Student: The target is an ester cyclase from Solirubrobacterales: MSAPVHELLEAIGGRSRHRLGRITTPDVHWEDPLTAEPLVGAEALSDHLARFWAAFPDGRVERIGDVLTGGRHAAAPVLVRGTHTGETSAELPPTGKELAMHAILWCELDGSQPALVRRARAFFDPADAGRQLGVLPARGGVGERLLLMLQGFGLRSPRP

The starting binder is a nanobody: QVQLVQSGGGLVQAGGSLRLSCAASVRLSSIGLLGWYRQAPGKQRELVADILRSGRTYYADSGKGRFTISRDNAKNTVYLQMNRLKPEDTAVYYCHAELSEDPPKEAWGQGTQVTVSS

Predicted structure:
């Protein structure tokens, strides 16, 4: 059951919408800390990933440990590296800083043969990534403490 | 820079079989996706089958159950075995490769005519 995780990592790293569509169910669900709601389908996932690769044109995804499997699930530890040389939005110019982001890619497989990815979730620390890029305050500083206090009071965007 | 050289094809009677070959100028292990497309007169080019570097295959409905895509890494060649051919399968068939580069680069074969007589 590890082959679909390897194929998913190759499709992500290769920036291939076509390969993503071959290894995922038509209604694949993707979540990560930057998604407000689950993304549905390979096209939504590909568009989401494309924004990241636009910001980090030299970006790479490397598996850095064994794939762990159990039942219809698999998880892989990965390292995402790149240099922030592309634009992410009109309000965030390229910082020129390097990113080294540890993540866990978790997948749920369907029952087909060969199995397809029906759900995937990436777990990483977006605040750490923001600090590496210089767009968030240093860890343990006054700015971080203030940010955590605001989040602790539920001052994030409202949920429906 | 990647070259795809096709062989096979030709005229075949309905119900017959043909095997198309496509030799790559680079190792197949460096190619993320290989496939076959076809284009009939007056129609758009359409996917027939593809195969990932991992060996995972996909078949369009038009050839599902009749066509088999395979690869031979030692010969740097991808094949399309076409069985139980129908006149509707008449088209120019093109080999296609998507390289594992960013953004992915594509290469196309020269095309080969397949004609299925009724």
């Amino acid at each position: 059951m590890s082959a679909p995780v390897h194929e998913l990592l190759e499709a992500i790293g290769g920036r291939s919408r076509h390969r993503l569509g071959r290894i995922t169910t038509p209604d694949v669900h993707w979540e990560d800390p930057l998604t407000a709601e689950p993304l549905v389908g390979a096209e939504a996932l590909s568009d989401h990933l494309a924004r990241f690769w636009a910001a980090f044109p030299d970006g790479r995804v490397e598996r850095i440990g064994d794939v762990l499997t159990g039942g219809r699930h698999a998880a892989a530890p990965v390292l995402v590296r790149g240099t922030h040389t592309g634009e992410t939005s009109a309000e965030l110019p390229p910082t020129g800083k390097e990113l080294a982001m540890h993540a866990i890619l978790w997948c749920e497989l369907d029952g087909s043969q060969p199995a397809l990815v029906r759900r995937a979730r990436a777990f990483f620390d977006p605040a750490d990534a923001g600090r590496q890029l210089g767009v968030l305050p240093a860890r343990g500083g006054v700015g971080e403490r203030l940010l955590l206090m605001l989040q602790g009071f539920g001052l994030r965007s409202p949920r429906p | 820079q990647v070259q795809l050289v096709q062989s096979g094809g030709g005229l075949v009677q309905a119900g017959g079989s043909l095997r198309l070959s496509c030799a790559a100028s680079v190792r197949l292990s460096s190619i993320g996706l290989l496939g076959w497309y076809r284009q009939a007169p007056g129609k758009q080019r359409e996917l027939v089958a593809d195969i990932l570097r991992s060996g995972r295959t996909y078949y369009a409905d038009s050839g599902k159950g009749r066509f088999t895509i395979s690869r031979d890494n030692a010969k740097n060649t991808v094949y399309l075995q076409m069985n139980r051919l129908k006149p509707e399968d008449t088209a120019v068939y093109y080999c296609h490769a998507e390289l594992s580069e960013d953004p992915p680069k594509e290469a196309w074969g020269q095309g080969t005519q397949v004609t299925v007589s009724s």

How does it sit?

Tutor: Numbering runs sequentially along each chain, without an antibody scheme. Every structure here, and every gain or loss, is a computed estimate rather than a measurement.

In the binder's CDR1 loop, Leu33 rests against target His18 and Arg19. In CDR2, Asp50 hydrogen-bonds to target His18 and pairs with Arg22, while binder Leu52 and Tyr58 lie against target Arg19 and Arg22 respectively. Binder Arg53 pairs with target Glu10, and binder Ser54 and Arg56 engage target Glu7. These target residues are all helical, but Arg56 also reaches a target loop at Pro114 and Ala115. In CDR3, Glu98 meets target Ser16 and Arg19, and Asp102 pairs with target Arg15.

Student: Trial 1 changes the binder's leucine 33 to isoleucine and arginine 56 to histidine. What happens?

Tutor: The predicted effect is strongly negative, so the start remains the working design. No reliable pose emerges. Histidine is shorter and mostly neutral, so it probably cannot keep the salt bridge to target Glu7, though isoleucine's branching may also fit poorly.

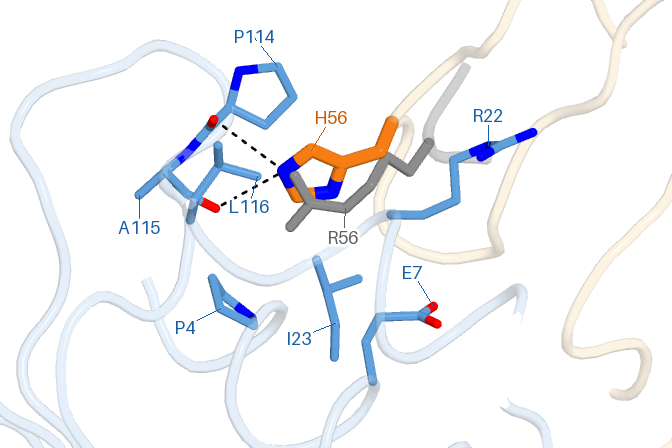
Arginine 56 to histidine near target Glu7, Ile23 and Pro114, with the old side chain gray, the new orange and target residues blue. Here and below, any dashes link polar atoms that lie close in one sampled model; some don't hold up in repeat predictions, and the text doesn't count them.

Student: Trial 2 takes aspartate 50 to glutamate and arginine 53 to asparagine.

Tutor: This is computed to be favorable and becomes the working design. Glu50 keeps the bonds to target His18 and Arg22 and now lies against His18, perhaps thanks to its longer reach. Asn53 gives up the salt bridge to target Glu10, and binder Leu52 leaves target Arg19. Neither mutation can be credited alone.

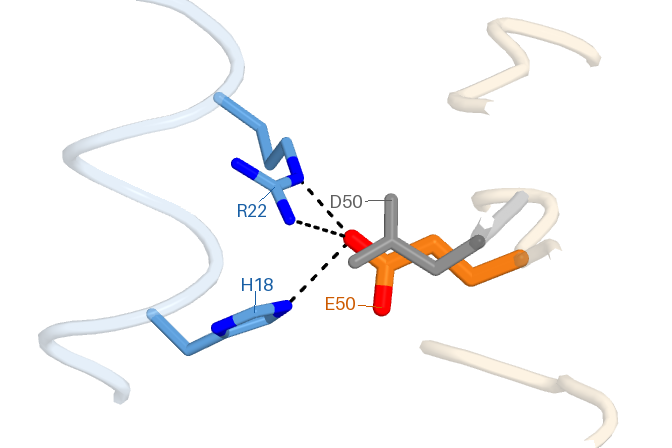
Aspartate 50 to glutamate, with target His18 and Arg22.

Student: What about glutamate 50 to glutamine and leucine 52 to serine, in trial 3?

Tutor: The pair is computed to be highly unfavorable, and the binder's placement is uncertain. Glutamine lacks the charge that pairs with target Arg22, a plausible cause. Leu52 only grazes target Glu7 and Ile23, but losing its hydrophobic bulk could matter too.

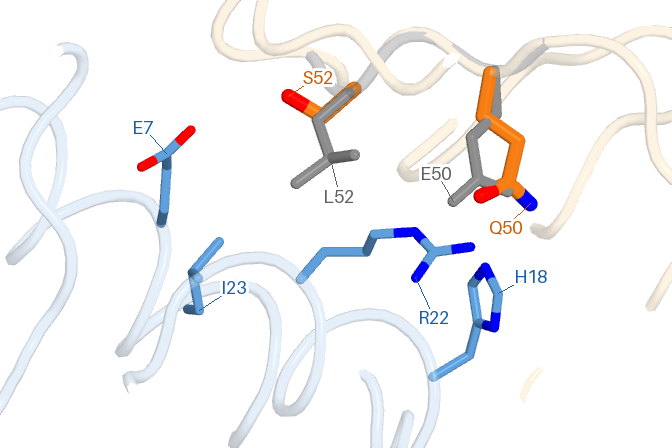
Glutamate 50 to glutamine and leucine 52 to serine, overlaid on the earlier pose near target Glu7, His18 and Arg22.

Student: Trial 4 changes asparagine 53 to methionine and, in CDR3, proline 104 to valine.

Tutor: Here the predicted effect is negative. Met53, like asparagine, only brushes target Glu10. Val104 loses proline's contact with target Arg15, and binder Ser100 loses a hydrogen bond to target Arg19. The cost may come from losing these with nothing in exchange.

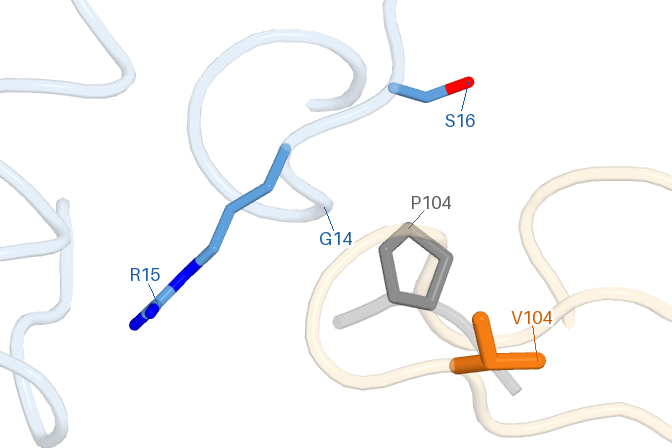
Proline 104 to valine, beside target Gly14, Arg15 and Ser16.

Student: And trial 5, glycine 32 to asparagine in CDR1 with arginine 56 to asparagine?

Tutor: It has a large negative predicted effect, with no dependable pose. Arg56 spans target Glu7, Ile23, Pro114 and the Ala115 backbone, which short, neutral asparagine is unlikely to manage. Gly32 hardly meets target Arg19, but its loop may lack room for a side chain.

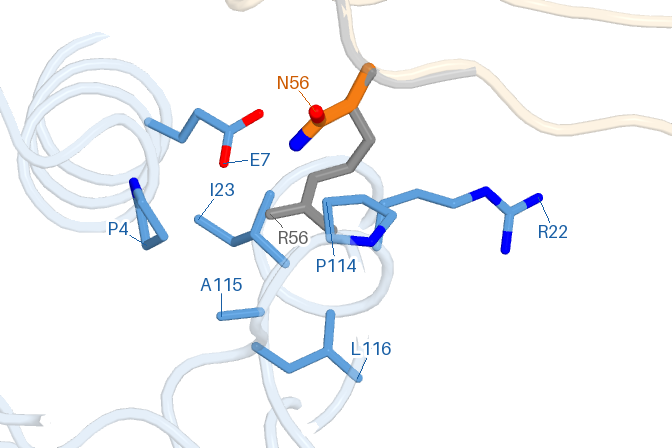
Arginine 56 to asparagine, overlaid on the earlier pose near target Glu7, Pro114 and Ala115.

Student: Trial 6 combines arginine 56 to valine with tyrosine 58 to glutamate.

Tutor: That is computed to be very unfavorable. Glutamate might seem a natural partner for target Arg22, but it removes the ring resting there, while valine cannot form a salt bridge with target Glu7. Without a trustworthy pose, both explanations remain inferences.

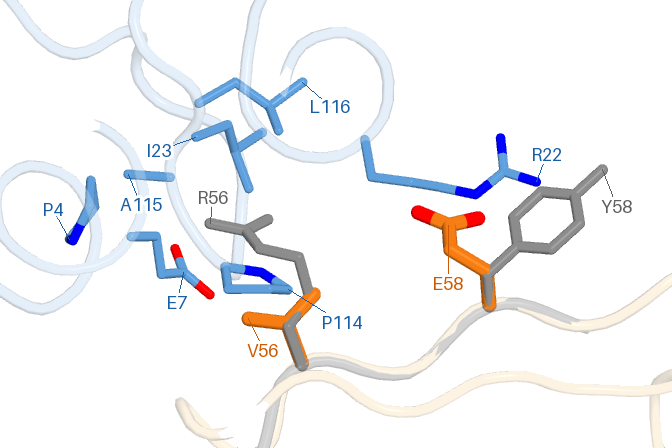
Arginine 56 to valine and tyrosine 58 to glutamate, overlaid on the earlier pose near target Glu7 and Arg22.

Student: How does trial 7 fare, with asparagine 53 to leucine and tyrosine 58 to lysine?

Tutor: Its predicted effect is sharply negative, and the pose is unresolved. Asn53 has little contact to lose, whereas lysine replaces a ring against target Arg22 with a positive charge that may repel it.

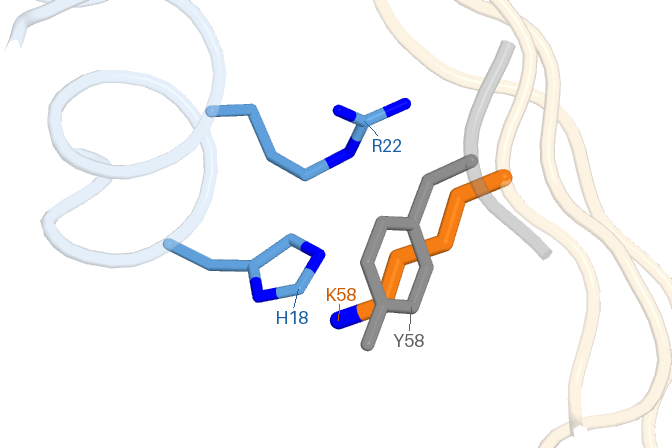
Tyrosine 58 to lysine, with target His18 and Arg22.

Student: Trial 8 takes arginine 56 to tyrosine and aspartate 102 to glutamate.

Tutor: The result is computed to be strongly unfavorable. Tyr56 keeps the contacts with target Ile23, Pro114 and Ala115, and Glu102 still pairs with target Arg15. But the salt bridge to target Glu7 goes, as does the one from binder Glu98 to target Arg19. Binder Leu52 settles against Glu7, so it seems that packing does not replace charge pairing here.

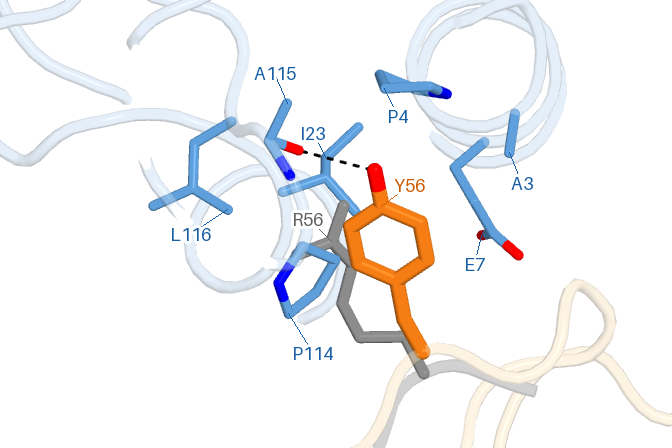
Arginine 56 to tyrosine, among target Glu7, Ile23, Pro114 and Ala115.

Student: Trial 9 pairs asparagine 53 to leucine with serine 100 to threonine.

Tutor: The predicted effect is negative. Leu53 stays at the fringe of target Glu10, and Thr100 loses serine's hydrogen bond to target Arg19, possibly because its methyl group reorients the hydroxyl. Since Leu53 permits a pose here, Lys58 looks the likelier problem in trial 7.

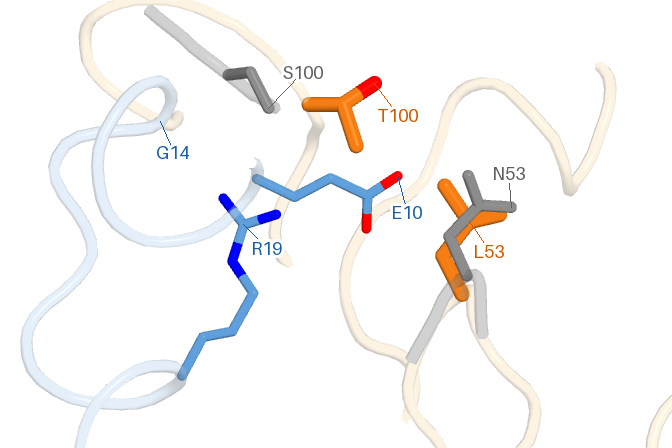
Serine 100 to threonine and asparagine 53 to leucine, near target Glu10, Gly14 and Arg19.

Student: What follows from tyrosine 58 to histidine and proline 103 to glycine, in trial 10?

Tutor: A positive predicted effect, and both join the working design. His58 keeps a ring against target Arg22 and adds a hydrogen bond to it. Gly103 skims target Gly13, Gly14 and Arg15, where proline has no consistent contact. Binder Asn53 now bonds to target Glu10, and the Leu99 backbone takes over from Ser100 in bonding to target Arg19. Glycine's flexibility may let CDR3 resettle, but the two contributions cannot be separated.

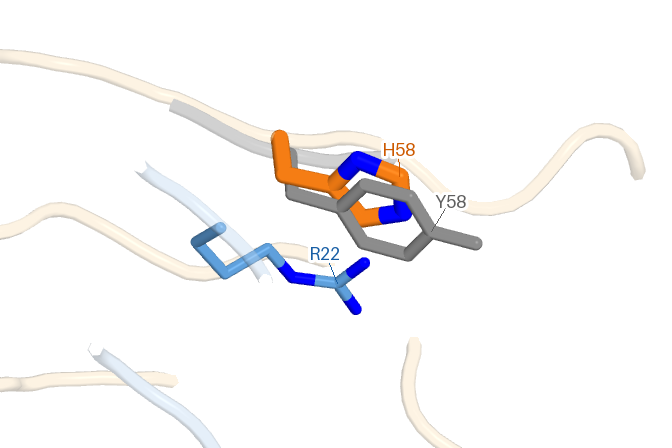
Tyrosine 58 to histidine, beside target Arg22.

Student: Trial 11 changes arginine 56 to lysine and serine 100 to glutamine.

Tutor: These are computed to be highly unfavorable, leaving no reliable placement. Lysine keeps the charge but lacks arginine's broad guanidinium group, which may be needed to engage target Glu7 and Ala115 together. Ser100 has only glancing contacts by now, though glutamine could contribute.

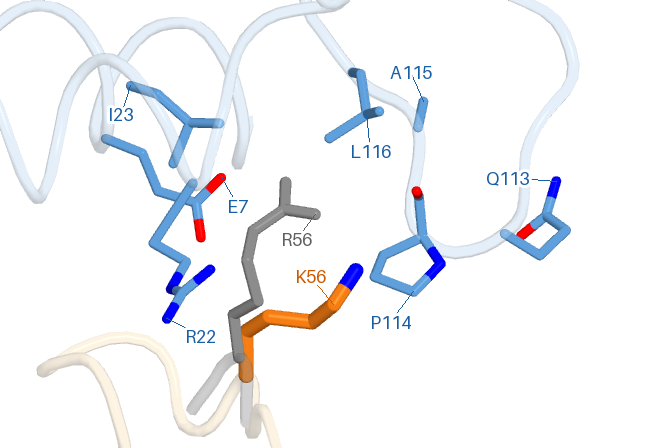
Arginine 56 to lysine, overlaid on the earlier pose near target Glu7, Pro114 and Ala115.

Student: And leucine 33 to glycine with glutamate 101 to tyrosine, in trial 12?

Tutor: The predicted effect is very negative, and the pose is uncertain. Glycine removes the side chain lying against target Arg19. Glu101, in CDR3, only grazes target Gly13 and Arg60, but its charge may suit this arginine-rich surface.

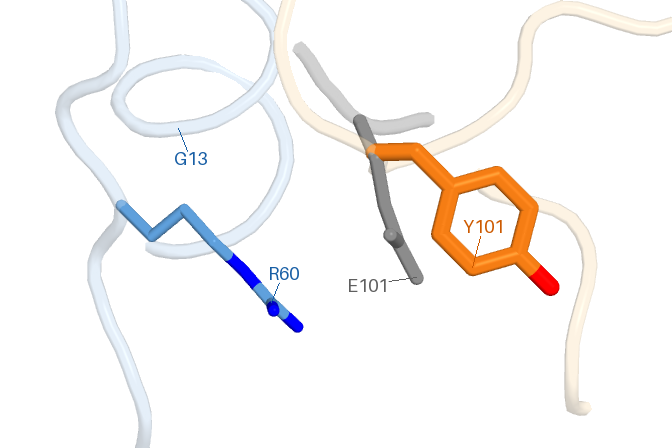
Glutamate 101 to tyrosine, with target Gly13 and Arg60.

Student: Trial 13 takes glycine 32 to tyrosine and histidine 58 to tyrosine.

Tutor: This is computed to be strongly unfavorable, without a credible pose. Histidine's hydrogen bond to target Arg22 is at stake, but earlier working designs accommodate Tyr58. Suspicion therefore falls more on crowding at position 32, near target Arg19.

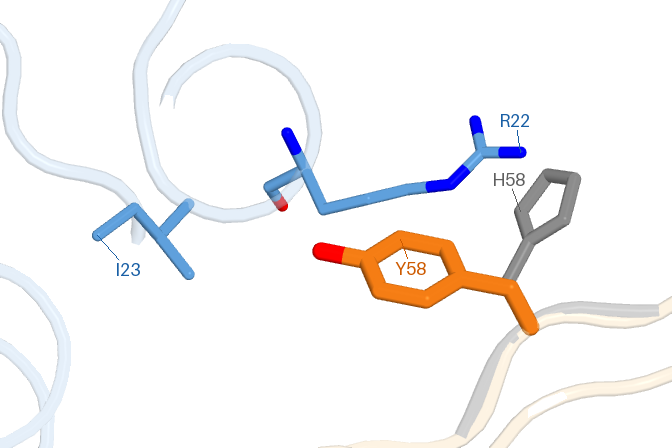
Histidine 58 to tyrosine, overlaid on the earlier pose near target Arg22 and Ile23.

Student: What of trial 14, arginine 56 to serine and glycine 103 to glutamine?

Tutor: Again the predicted effect is large and negative, and the binder cannot be placed with confidence. Serine is probably too short to connect target Glu7 with the Ala115 loop, and glutamine may restrict CDR3 beside target Gly14.

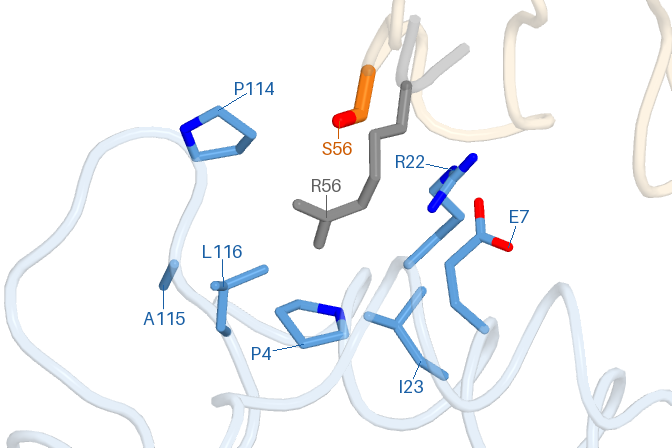
Arginine 56 to serine, near target Glu7, Ile23 and Ala115.

Student: Trial 15 changes leucine 33 to tyrosine and leucine 52 to isoleucine.

Tutor: Together they are computed to be very unfavorable. Position 33 shifts from target Arg19 to His18, while Ile52 takes up contact with Arg19. Binder Glu98 gains a hydrogen bond to His18, but binder Glu50 loses both its bond and its packing there. The larger ring may be displacing Glu50.

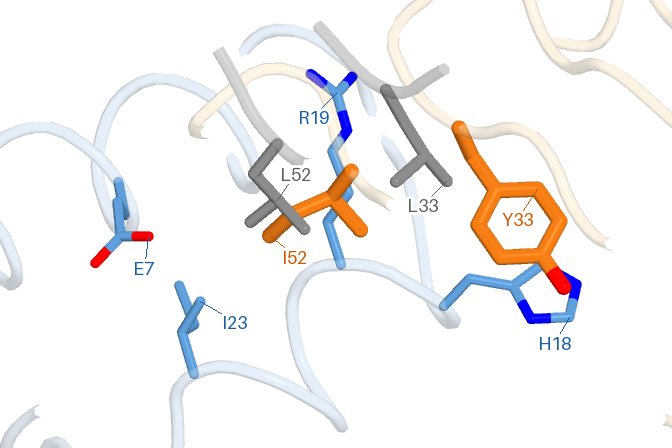
Leucine 52 to isoleucine and leucine 33 to tyrosine, near target His18 and Arg19.

Student: Trial 16 takes serine 100 to arginine and proline 104 to leucine.

Tutor: The predicted effect is positive, making this the working design. Where serine makes only light contact, Arg100 forms a salt bridge with target Glu10 and a backbone hydrogen bond to target Arg19. Leu104 touches target Arg15 less than proline does, but binder Asp102 regains its salt bridge there. Binder Leu33 and Leu52 also settle against target His18 and Arg19 respectively. These gains apparently outweigh the hydrogen bonds lost by binder Asn53 and His58.

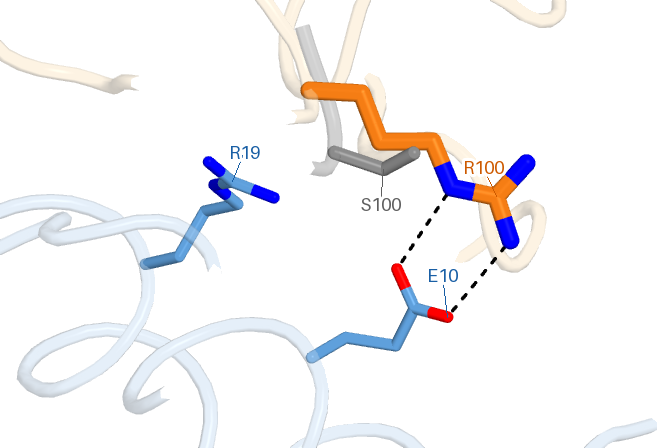
Serine 100 to arginine, with target Glu10 and Arg19.

Student: Which design is best overall?

Tutor: The one from trial 16, computed to be far more favorable than the start, with a confidently predicted interface. It carries Glu50, Asn53, His58, Arg100, Gly103 and Leu104: QVQLVQSGGGLVQAGGSLRLSCAASVRLSSIGLLGWYRQAPGKQRELVAEILNSGRTHYADSGKGRFTISRDNAKNTVYLQMNRLKPEDTAVYYCHAELREDGLKEAWGQGTQVTVSS

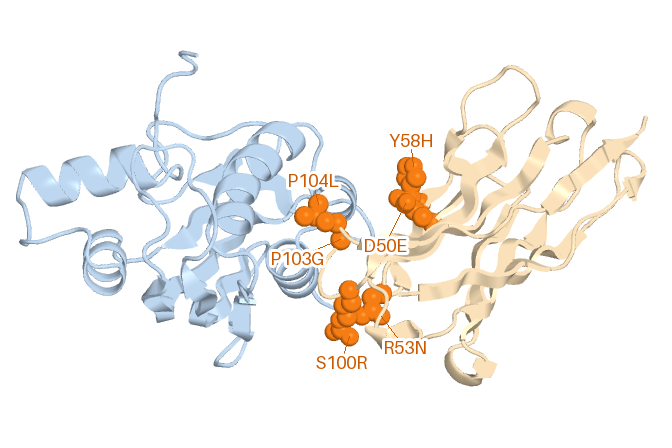
The whole final complex, target pale blue and binder pale orange, with side chains that differ from the start as orange spheres.

Student: What does this target want from a binder?

Tutor: The predictions favor matched charges: binder Arg56 and Arg100 facing target Glu7 and Glu10, and acidic binder residues at 50, 98 and 102 facing target Arg22, Arg19 and Arg15. Arg56 has the strongest case, since every variant replacing it fares much worse, although each carries a second mutation.

Around these, the predictions favor leucines at binder positions 33 and 52, Ser54 bonding to target Glu7, a ring at 58 against target Arg22, and glycine at 103, whose backbone ends up bonded to that of target Gly14. With the same caution about paired mutations, they argue against replacing Arg56 even with lysine, neutralizing position 50, putting lysine or glutamate at 58, enlarging Gly32 or reshaping Leu33.